# A minibinder at the surface of CutA

A proline, set in a loop between a histidine and a tyrosine, marked this site on CutA, a divalent-cation tolerance protein from a Gammaproteobacteria bacterium. An 83-residue minibinder was modelled against it.

Target sequence: MSSADDIQIVFCTVPDPDSGQRIASHLVEYRLAACVNLIPEIKSVYRWKGEICTDSESLLMIKSRVADYKDLESTLCRLHPYELPEIIAVPLTNGLSAYLDWVRSIKNEAP

Starting binder: QQASERRRDRRREEWRQFMDLTFARFDALYREEAEAEEDDEGALSDEERAAIREAILQELDQDPEFVELRASRSKRSVSADEQ

Computed backbone of the complex, before any changes:
């Protein structure tokens, strides 16, 4: 097991940059995430009921501990304006050691 | 065209209203609760802040206005569902 697999990136699509900023600020303020990148303009392309749809949305890239995923997911579902938000996570395979240590330290918890 | 544009405008307004109401209510409740529990040193512990946050979220989960607001949320793609 890599020593980085206790840290994740969670991707969450939001309808616009203002929604993204408000959610991101909440996650950082309450230490559910160490850092959130807001990508203000994306195009989402998908098939829905036989039709190809293209939407303009924003994307959150959330860096957090894997141990916090359930709380993070629950929070996103409560604060998100969509009934079914896109929330998916990948664990890290590697990273700069000092950065990973910083992510782990956000809650100031001792093992 | 005009019907589709009105549905898109309504959807954007609904998302904006959800964000405004949800975050305004959370922030107001948090300020009230944090002020009541803050000591003379002016800081709440991370544990205290997390407890206040969760208590507020649980209150919103059971508030009839916010239960209805959440139940009325549209899906990401609504073009076919809003016929």
């Amino acid at each position: 097991m890599s020593s980085a697999d206790d840290i994740q990136i969670v991707f969450c699509t939001v309808p616009d940059p203002d929604s993204g900023q408000r959610i991101a600020s909440h996650l950082v303020e309450y230490r559910l995430a160490a850092c959130v990148n807001l990508i203000p303009e994306i195009k989402s392309v998908y098939r829905w009921k036989g039709e190809i749809c293209t939407d303009s949305e924003s994307l959150l890239m959330i860096k957090s501990r894997v141990a916090d995923y359930k709380d993070l997911e629950s929070t996103l579902c409560r604060l998100h304006p969509y009934e079914l938000p896109e929330i998916i996570a990948v664990p890290l395979t590697n990273g700069l050691s000092a950065y990973l240590d910083w992510v782990r330290s956000i809650k100031n918890e001792a093992p | 065209q005009q019907a589709s544009e009105r549905r898109r405008d309504r959807r954007r307004e609904e998302w904006r209203q959800f964000m405004d109401l949800t975050f305004a209510r959370f922030d107001a409740l948090y300020r009230e609760e944090a002020e009541a529990e803050e000591d003379d040193e002016g800081a709440l512990s991370d544990e205290e802040r997390a407890a206040i946050r969760e208590a507020i979220l649980q209150e919103l989960d059971q508030d009839p206005e916010f239960v209805e607001l959440r139940a009325s949320r549209s899906k990401r793609s609504v073009s076919a569902d809003e016929q």

The binder's first helix covered that proline, Pro81, and the target helix bearing Arg22, His26 and Tyr30. Its second helix passed target Arg78, and its terminal loop reached target Tyr82 and Glu83. All structures and changes in binding came from calculation, not experiment. Each step was compared with the parent, the best design up to that point.

## 1. p.Met19Trp/p.Arg49Lys/p.Arg73Met

Binder Met19 lay among target Ser19, Arg22, Ile23 and Pro81. Binder Arg49 paired with target Glu29, and binder Arg73 hydrogen-bonded to the target backbone at Cys77, His80 and Tyr82. Predicted binding was greatly reduced, and no reliable complex emerged. Crowding by tryptophan or loss of the backbone bonds could have been responsible, but the effects were not separable.

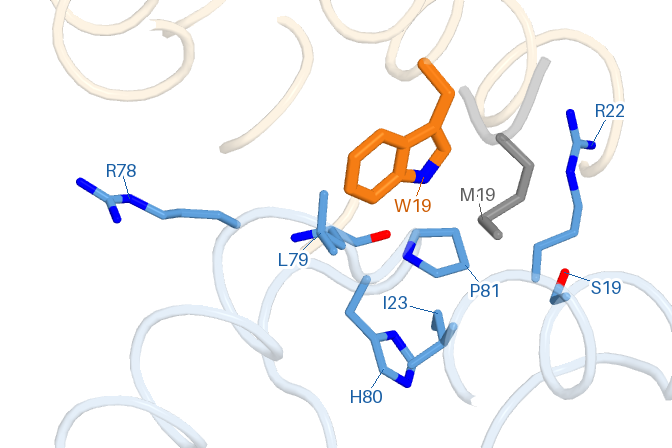
The p.Met19Trp variant laid onto the parent's pose, with the old side chain gray, the new one orange, and target residues including Arg22, Ile23 and Pro81 blue. The close-ups each come from a single predicted structure, whose polar contacts are dashed; the description keeps to bonds found in a majority of the models.

## 2. p.Ala80Met

In the binder's terminal loop, Ala80 only grazed target Trp48 and Lys49. The substitution left predicted binding essentially unchanged, and the parent was kept. Methionine did rest against Trp48, but a contact so near the chain end was perhaps too mobile to matter.

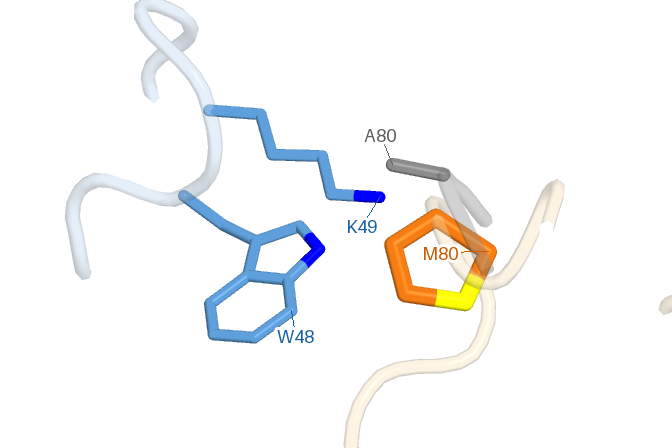
The p.Ala80Met substitution beside target Trp48 and Lys49.

## 3. p.Asp46Lys/p.Arg53Ile/p.Arg70Trp

On the binder's second helix, Asp46 formed a salt bridge with target Arg31, while Arg53 touched target His26, Tyr30 and Leu32 and hydrogen-bonded to Thr75. Arg70, on its third helix, lay against target Arg78. The calculation strongly disfavored the combination and could not place the binder with confidence. Lysine may have repelled Arg31, and isoleucine lacked arginine's reach and polar tip.

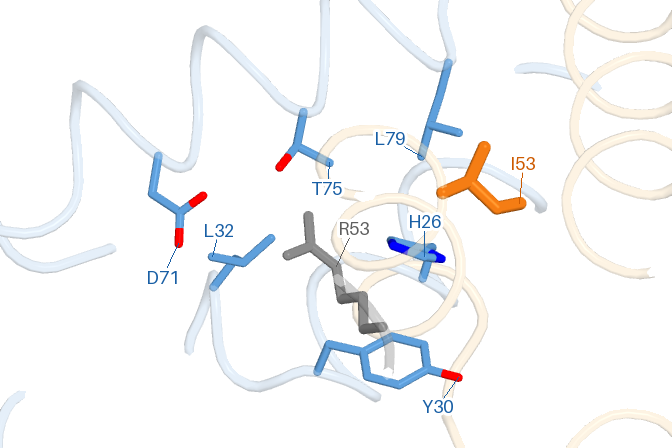
The p.Arg53Ile variant laid onto the parent's pose, near target His26, Tyr30, Leu32 and Thr75.

## 4. p.Arg49Gln

Binder Arg49, the second-helix partner of target Glu29, was now replaced alone. Predicted binding was reduced. Glutamine found no lasting contact, and among several shifts elsewhere, binder Arg76 lost its hydrogen bond to target Ser44. A long, charged side chain probably reached this edge of the site better than a shorter, neutral one.

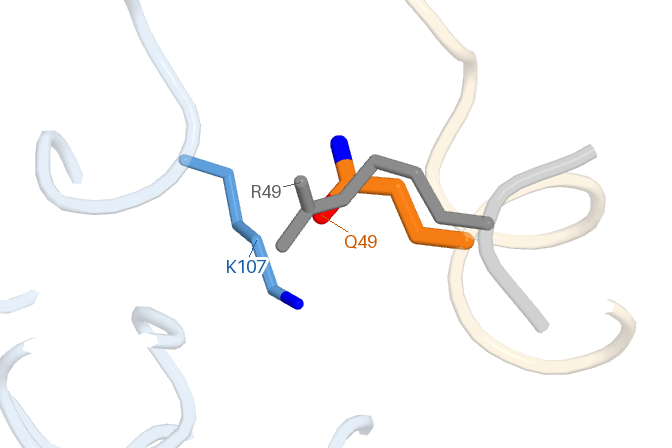
The p.Arg49Gln substitution near target Lys107, with the parent laid onto the new pose.

## 5. p.Lys75Pro

Lys75 of the binder's loop leaned on target Glu83. With proline there, predicted binding was improved, and this variant became the parent. The new residue scarcely met Glu83, so contacts did not explain the gain. Proline restricts backbone rotation and may have steadied the loop between binder Arg73 and Arg76.

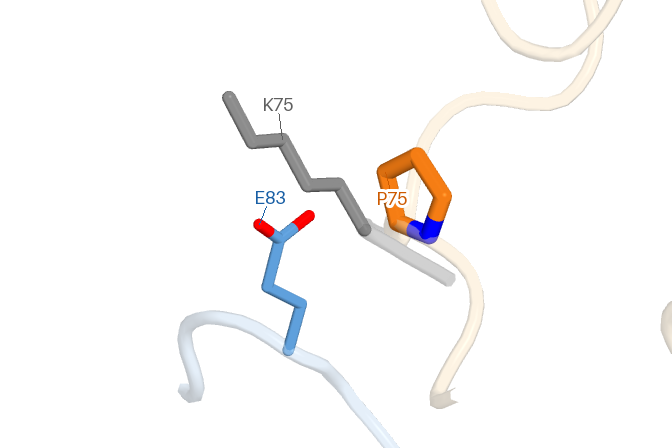
The p.Lys75Pro substitution next to target Glu83.

## 6. p.Tyr30Val/p.Ser77Pro/p.Ala80Asp

Tyr30 of the binder's first helix met the target's own Tyr30. In the binder's loop, Ser77 touched target Tyr46 and Trp48, and Ala80 touched target Lys49. Together the substitutions sharply reduced predicted binding. Valine hardly reached the target tyrosine, proline lay against target Asp55 instead of the rings, and aspartate had no steady partner. Lost contact with aromatic surfaces was a plausible shared cause.

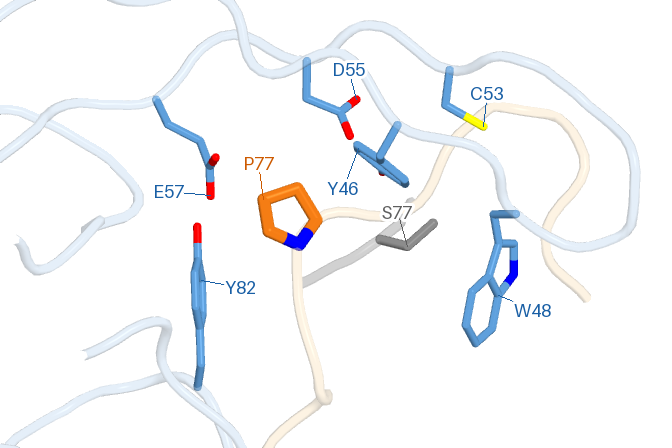
The p.Ser77Pro substitution with target Tyr46, Trp48 and Asp55.

## 7. p.Phe23Trp

From the binder's first helix, Phe23 nestled against target Arg22, Ile23 and Leu79. Tryptophan was heavily disfavored by the calculation. It reached target His26 and Thr75 and hydrogen-bonded to the Leu79 backbone, but the binder shifted, and its Asp46 lost the salt bridge to target Arg31. The larger ring apparently fitted only by displacing the rest of the interface.

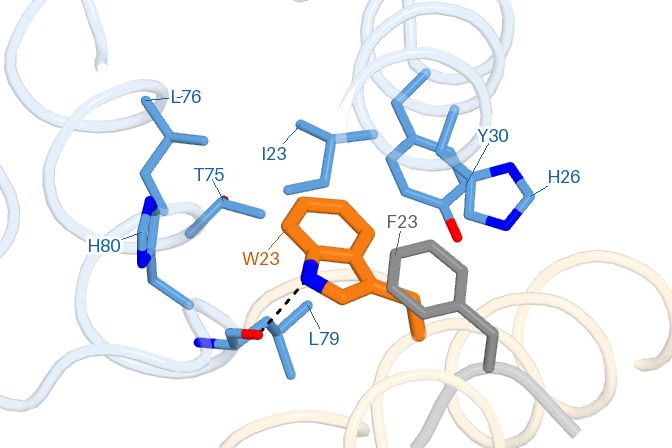
The p.Phe23Trp substitution among target Ile23, His26, Thr75 and Leu79.

## 8. p.Phe18Met

Binder Phe18, also on the first helix, covered target Leu79, His80 and Pro81. Predicted binding was greatly reduced, with no dependable arrangement of the two proteins. Since methionine is also nonpolar, the patch seemed to need the broad, rigid face of a phenyl ring as well as hydrophobicity.

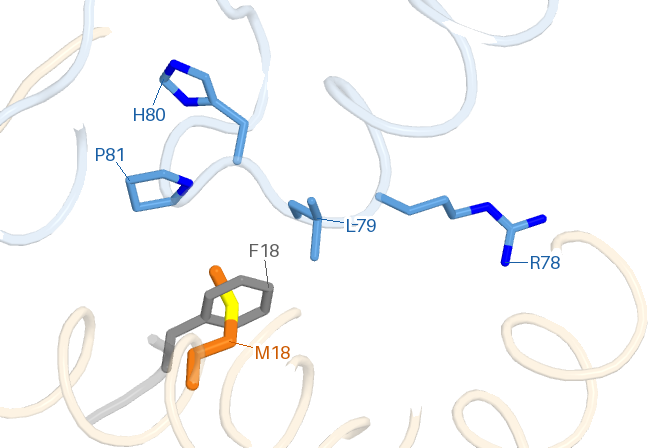
The p.Phe18Met substitution with target Leu79, His80 and Pro81.

## 9. p.Thr22Ser

Thr22 of the binder's first helix merely brushed target Arg78 and Leu79. Removing its methyl group reduced predicted binding by a wide margin. Serine still skimmed Leu79, so local contacts explained little. Farther away, binder Arg49 parted from target Glu29, and binder Arg53 from target His26 and Thr75, suggesting that threonine helped to seat the helices.

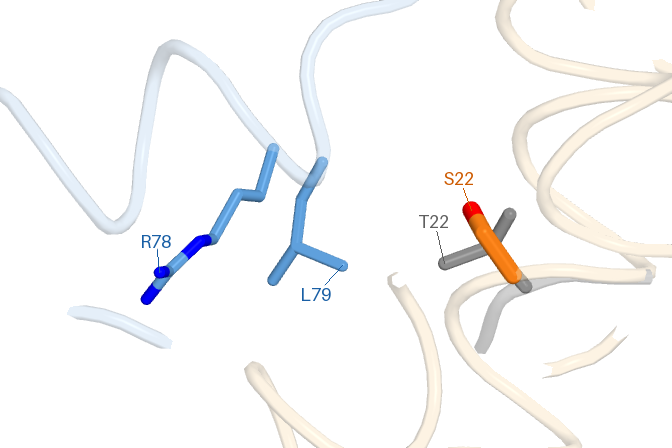
The p.Thr22Ser substitution beside target Arg78 and Leu79.

## 10. p.Leu57Thr

Leu57, on the binder's second helix, lay along target Arg78. The calculation strongly disfavored threonine. That contact survived, but binder Phe18 left target Leu79 and binder Asp46 left target Arg31. Smaller, more polar and less suited to a helix, threonine may have supported the surrounding packing poorly.

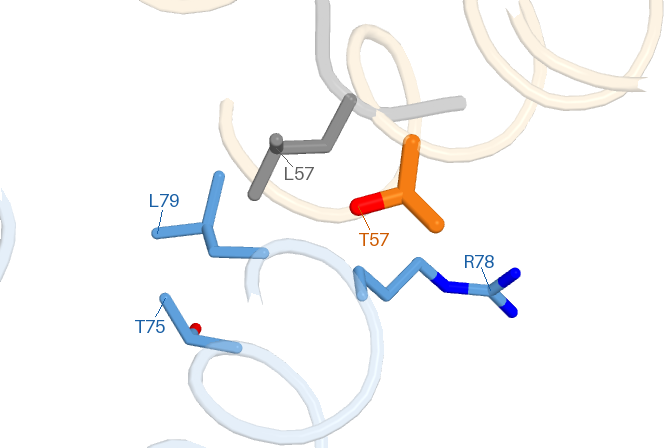
The p.Leu57Thr substitution near target Thr75, Arg78 and Leu79.

## 11. p.Met19Phe/p.Arg53His/p.Pro75Asn

Binder Met19 sat between the target helix and Pro81, binder Arg53 engaged target His26, Tyr30 and Thr75, and binder Pro75 grazed target Glu83. A large reduction in predicted binding followed. Phenylalanine kept methionine's neighbours, histidine hydrogen-bonded to target His26, and asparagine reached target Trp48. These contacts offered no clear explanation, though proline's rigidity was gone, as was the bridge from binder Arg49 to target Glu29.

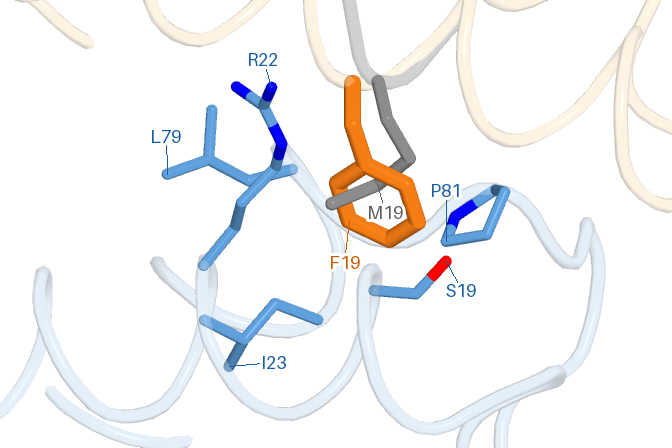
The p.Met19Phe substitution among target Ser19, Arg22, Ile23 and Pro81.

## 12. p.Arg76Gly

Arg76 of the binder's loop formed salt bridges with target Glu57 and Glu86, hydrogen-bonded to Ser44, and lay against Tyr46 and Tyr82. Without its side chain, predicted binding was severely reduced. Glycine made only a glancing contact with target Asp55. Arginine had probably anchored the loop, its flat, positive tip suiting acids and aromatic rings alike.

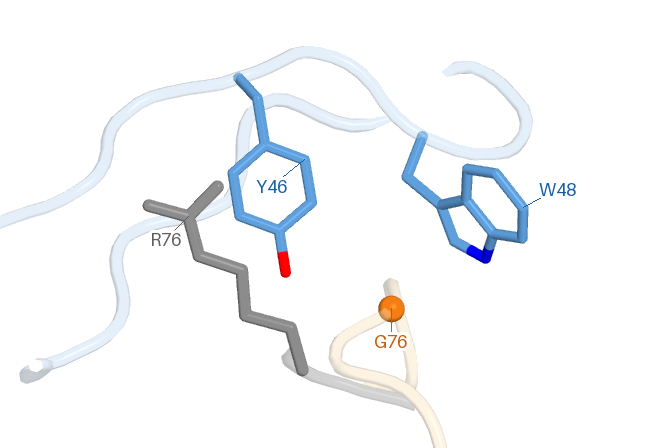
The p.Arg76Gly substitution near target Tyr46 and Trp48, with the parent laid onto the new pose.

## 13. p.Met19Gln/p.Arg70His/p.Val78Arg

Binder Met19 touched target Ser19, Arg22, Ile23 and Pro81, binder Arg70 adjoined the like-charged target Arg78, and Val78 in the binder's loop had no regular partner. This set was strongly disfavored by the calculation. Glutamine hydrogen-bonded to Ser19 but lost Arg22 and Ile23, histidine bonded to the target backbone at Cys77, and the new arginine stayed unengaged. The added hydrogen bonds may not have repaid the lost nonpolar packing.

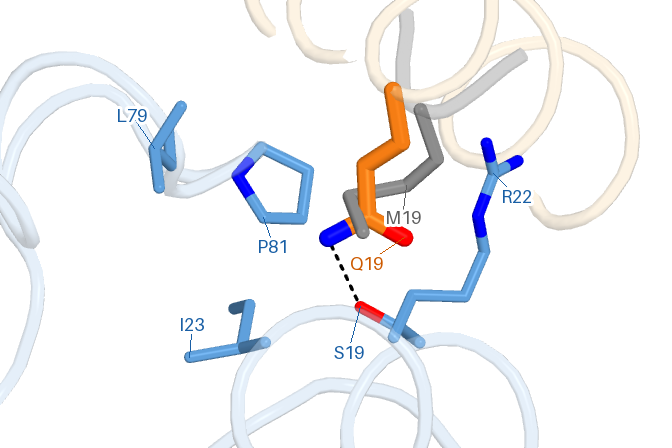
The p.Met19Gln substitution with target Ser19, Arg22, Ile23 and Pro81.

## 14. p.Phe18Arg/p.Gln58Phe/p.Ser74Glu

Binder Phe18 covered target Leu79 through Pro81, and Gln58 on the binder's second helix brushed target Arg78. Ser74 in the binder's loop shared a main-chain hydrogen bond with target Glu83. Predicted binding was greatly reduced, and the binder's position became uncertain. A charge on the largely nonpolar patch and an acid beside Glu83 were both plausible liabilities.

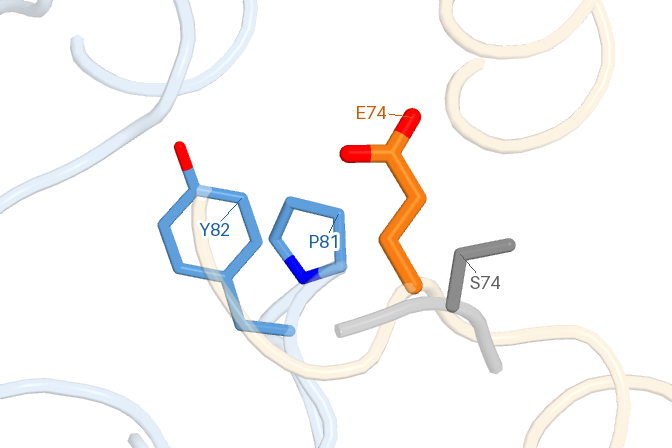
The p.Ser74Glu substitution near target Pro81 and Tyr82.

## 15. p.Phe26Tyr/p.Glu54Arg/p.Ser74Leu

Phe26 on the binder's first helix rested against target His26 and Tyr30, and Glu54 on its second helix paired with target Arg78. Binder Ser74 held the main-chain bond to target Glu83. The calculation favored this combination, which became the parent.

Tyrosine kept the same neighbours, arginine formed a salt bridge with target Asp71, and leucine only skimmed target Pro81 through Glu83. Binder Phe23 gained target His26, although the bridges to target Glu29 and Arg31 were lost. The new charge pair may have reseated the helices, but no substitution could be credited alone.

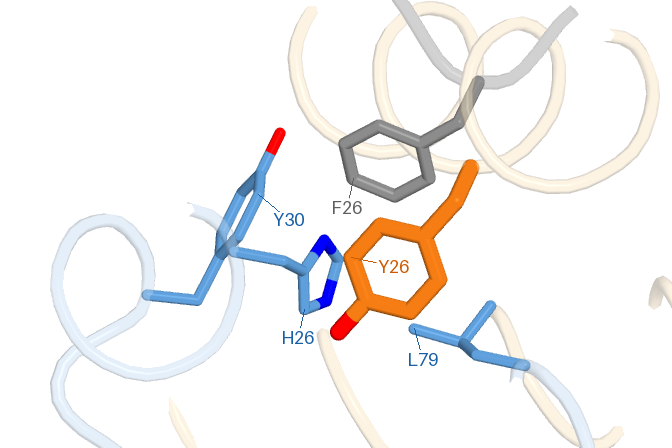
The p.Phe26Tyr substitution with target His26, Tyr30 and Leu79.

## 16. p.Ser77Ala

In the binder's loop, Ser77 lay against target Tyr46 and Trp48. Predicted binding was about the same with alanine, so serine stayed. Alanine touched both rings and made a backbone hydrogen bond to Trp48, suggesting that a small residue sufficed here, with or without a hydroxyl.

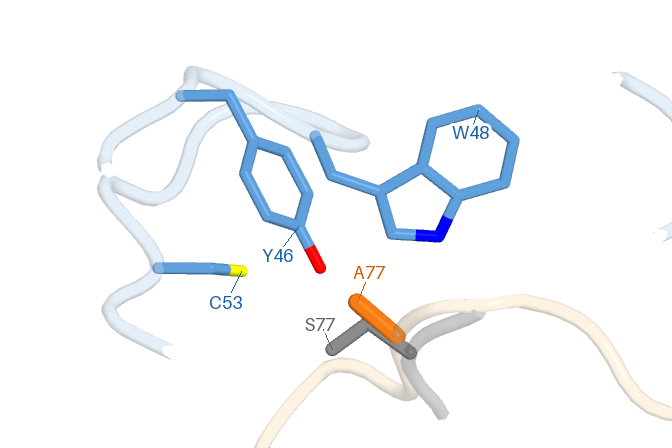
The p.Ser77Ala substitution beside target Tyr46, Trp48 and Cys53.

## 17. p.Phe18His

Binder Phe18 still lay over target Leu79, His80 and Pro81. Histidine greatly reduced predicted binding. It held no stable contact, and nearby binder Trp15 lost target Pro15 and Tyr82. Read alongside the methionine and arginine variants, this implied that the position needed a side chain both aromatic and nonpolar.

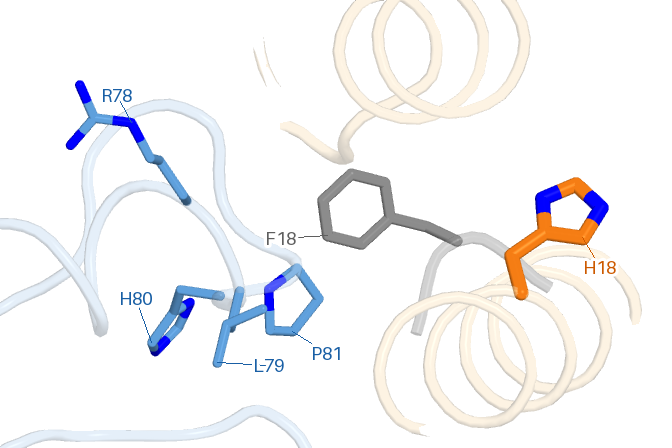
The p.Phe18His substitution with target Leu79, His80 and Pro81.

## The resulting design and the site's preferences

The best design by prediction came from step 15 and carried p.Phe26Tyr/p.Glu54Arg/p.Ser74Leu/p.Lys75Pro.

Final binder: QQASERRRDRRREEWRQFMDLTFARYDALYREEAEAEEDDEGALSDEERAAIRRAILQELDQDPEFVELRASRLPRSVSADEQ

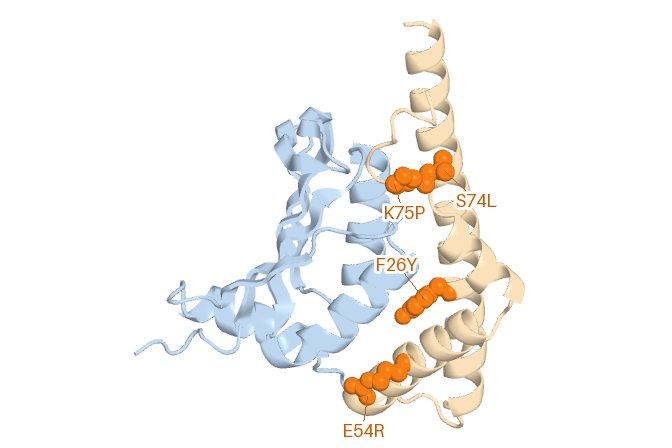
The whole final complex, with the target pale blue, the binder pale orange, and side chains that differ from the start as orange spheres.

The predictions favored a closely fitted nonpolar face on the binder's first helix, with Phe18 over target Leu79 through Pro81 and Phe23 against target Ile23 and Leu79. Binder Thr22 and Leu57 were each preferred to a smaller replacement. Binder Trp15 and Met19 completed this face, although the former was never varied and the latter changed only in disfavored combinations.

Around that face, the models favored binder arginines: Arg76 between target acids and tyrosines, and Arg49 at the rim. Binder Arg53 and Arg73 bonded to the target backbone and binder Arg54 paired with target Asp71, but none was tested alone. In the binder's loop, proline was favored at position 75, and either serine or alanine served at 77.

The calculations argued against a flexible or polar residue at binder position 18, a larger ring at 23, and removal of the side chain at 76. Extra bulk at position 80 brought no predicted gain, and new hydrogen bonds did not rescue variants that disturbed the central packing.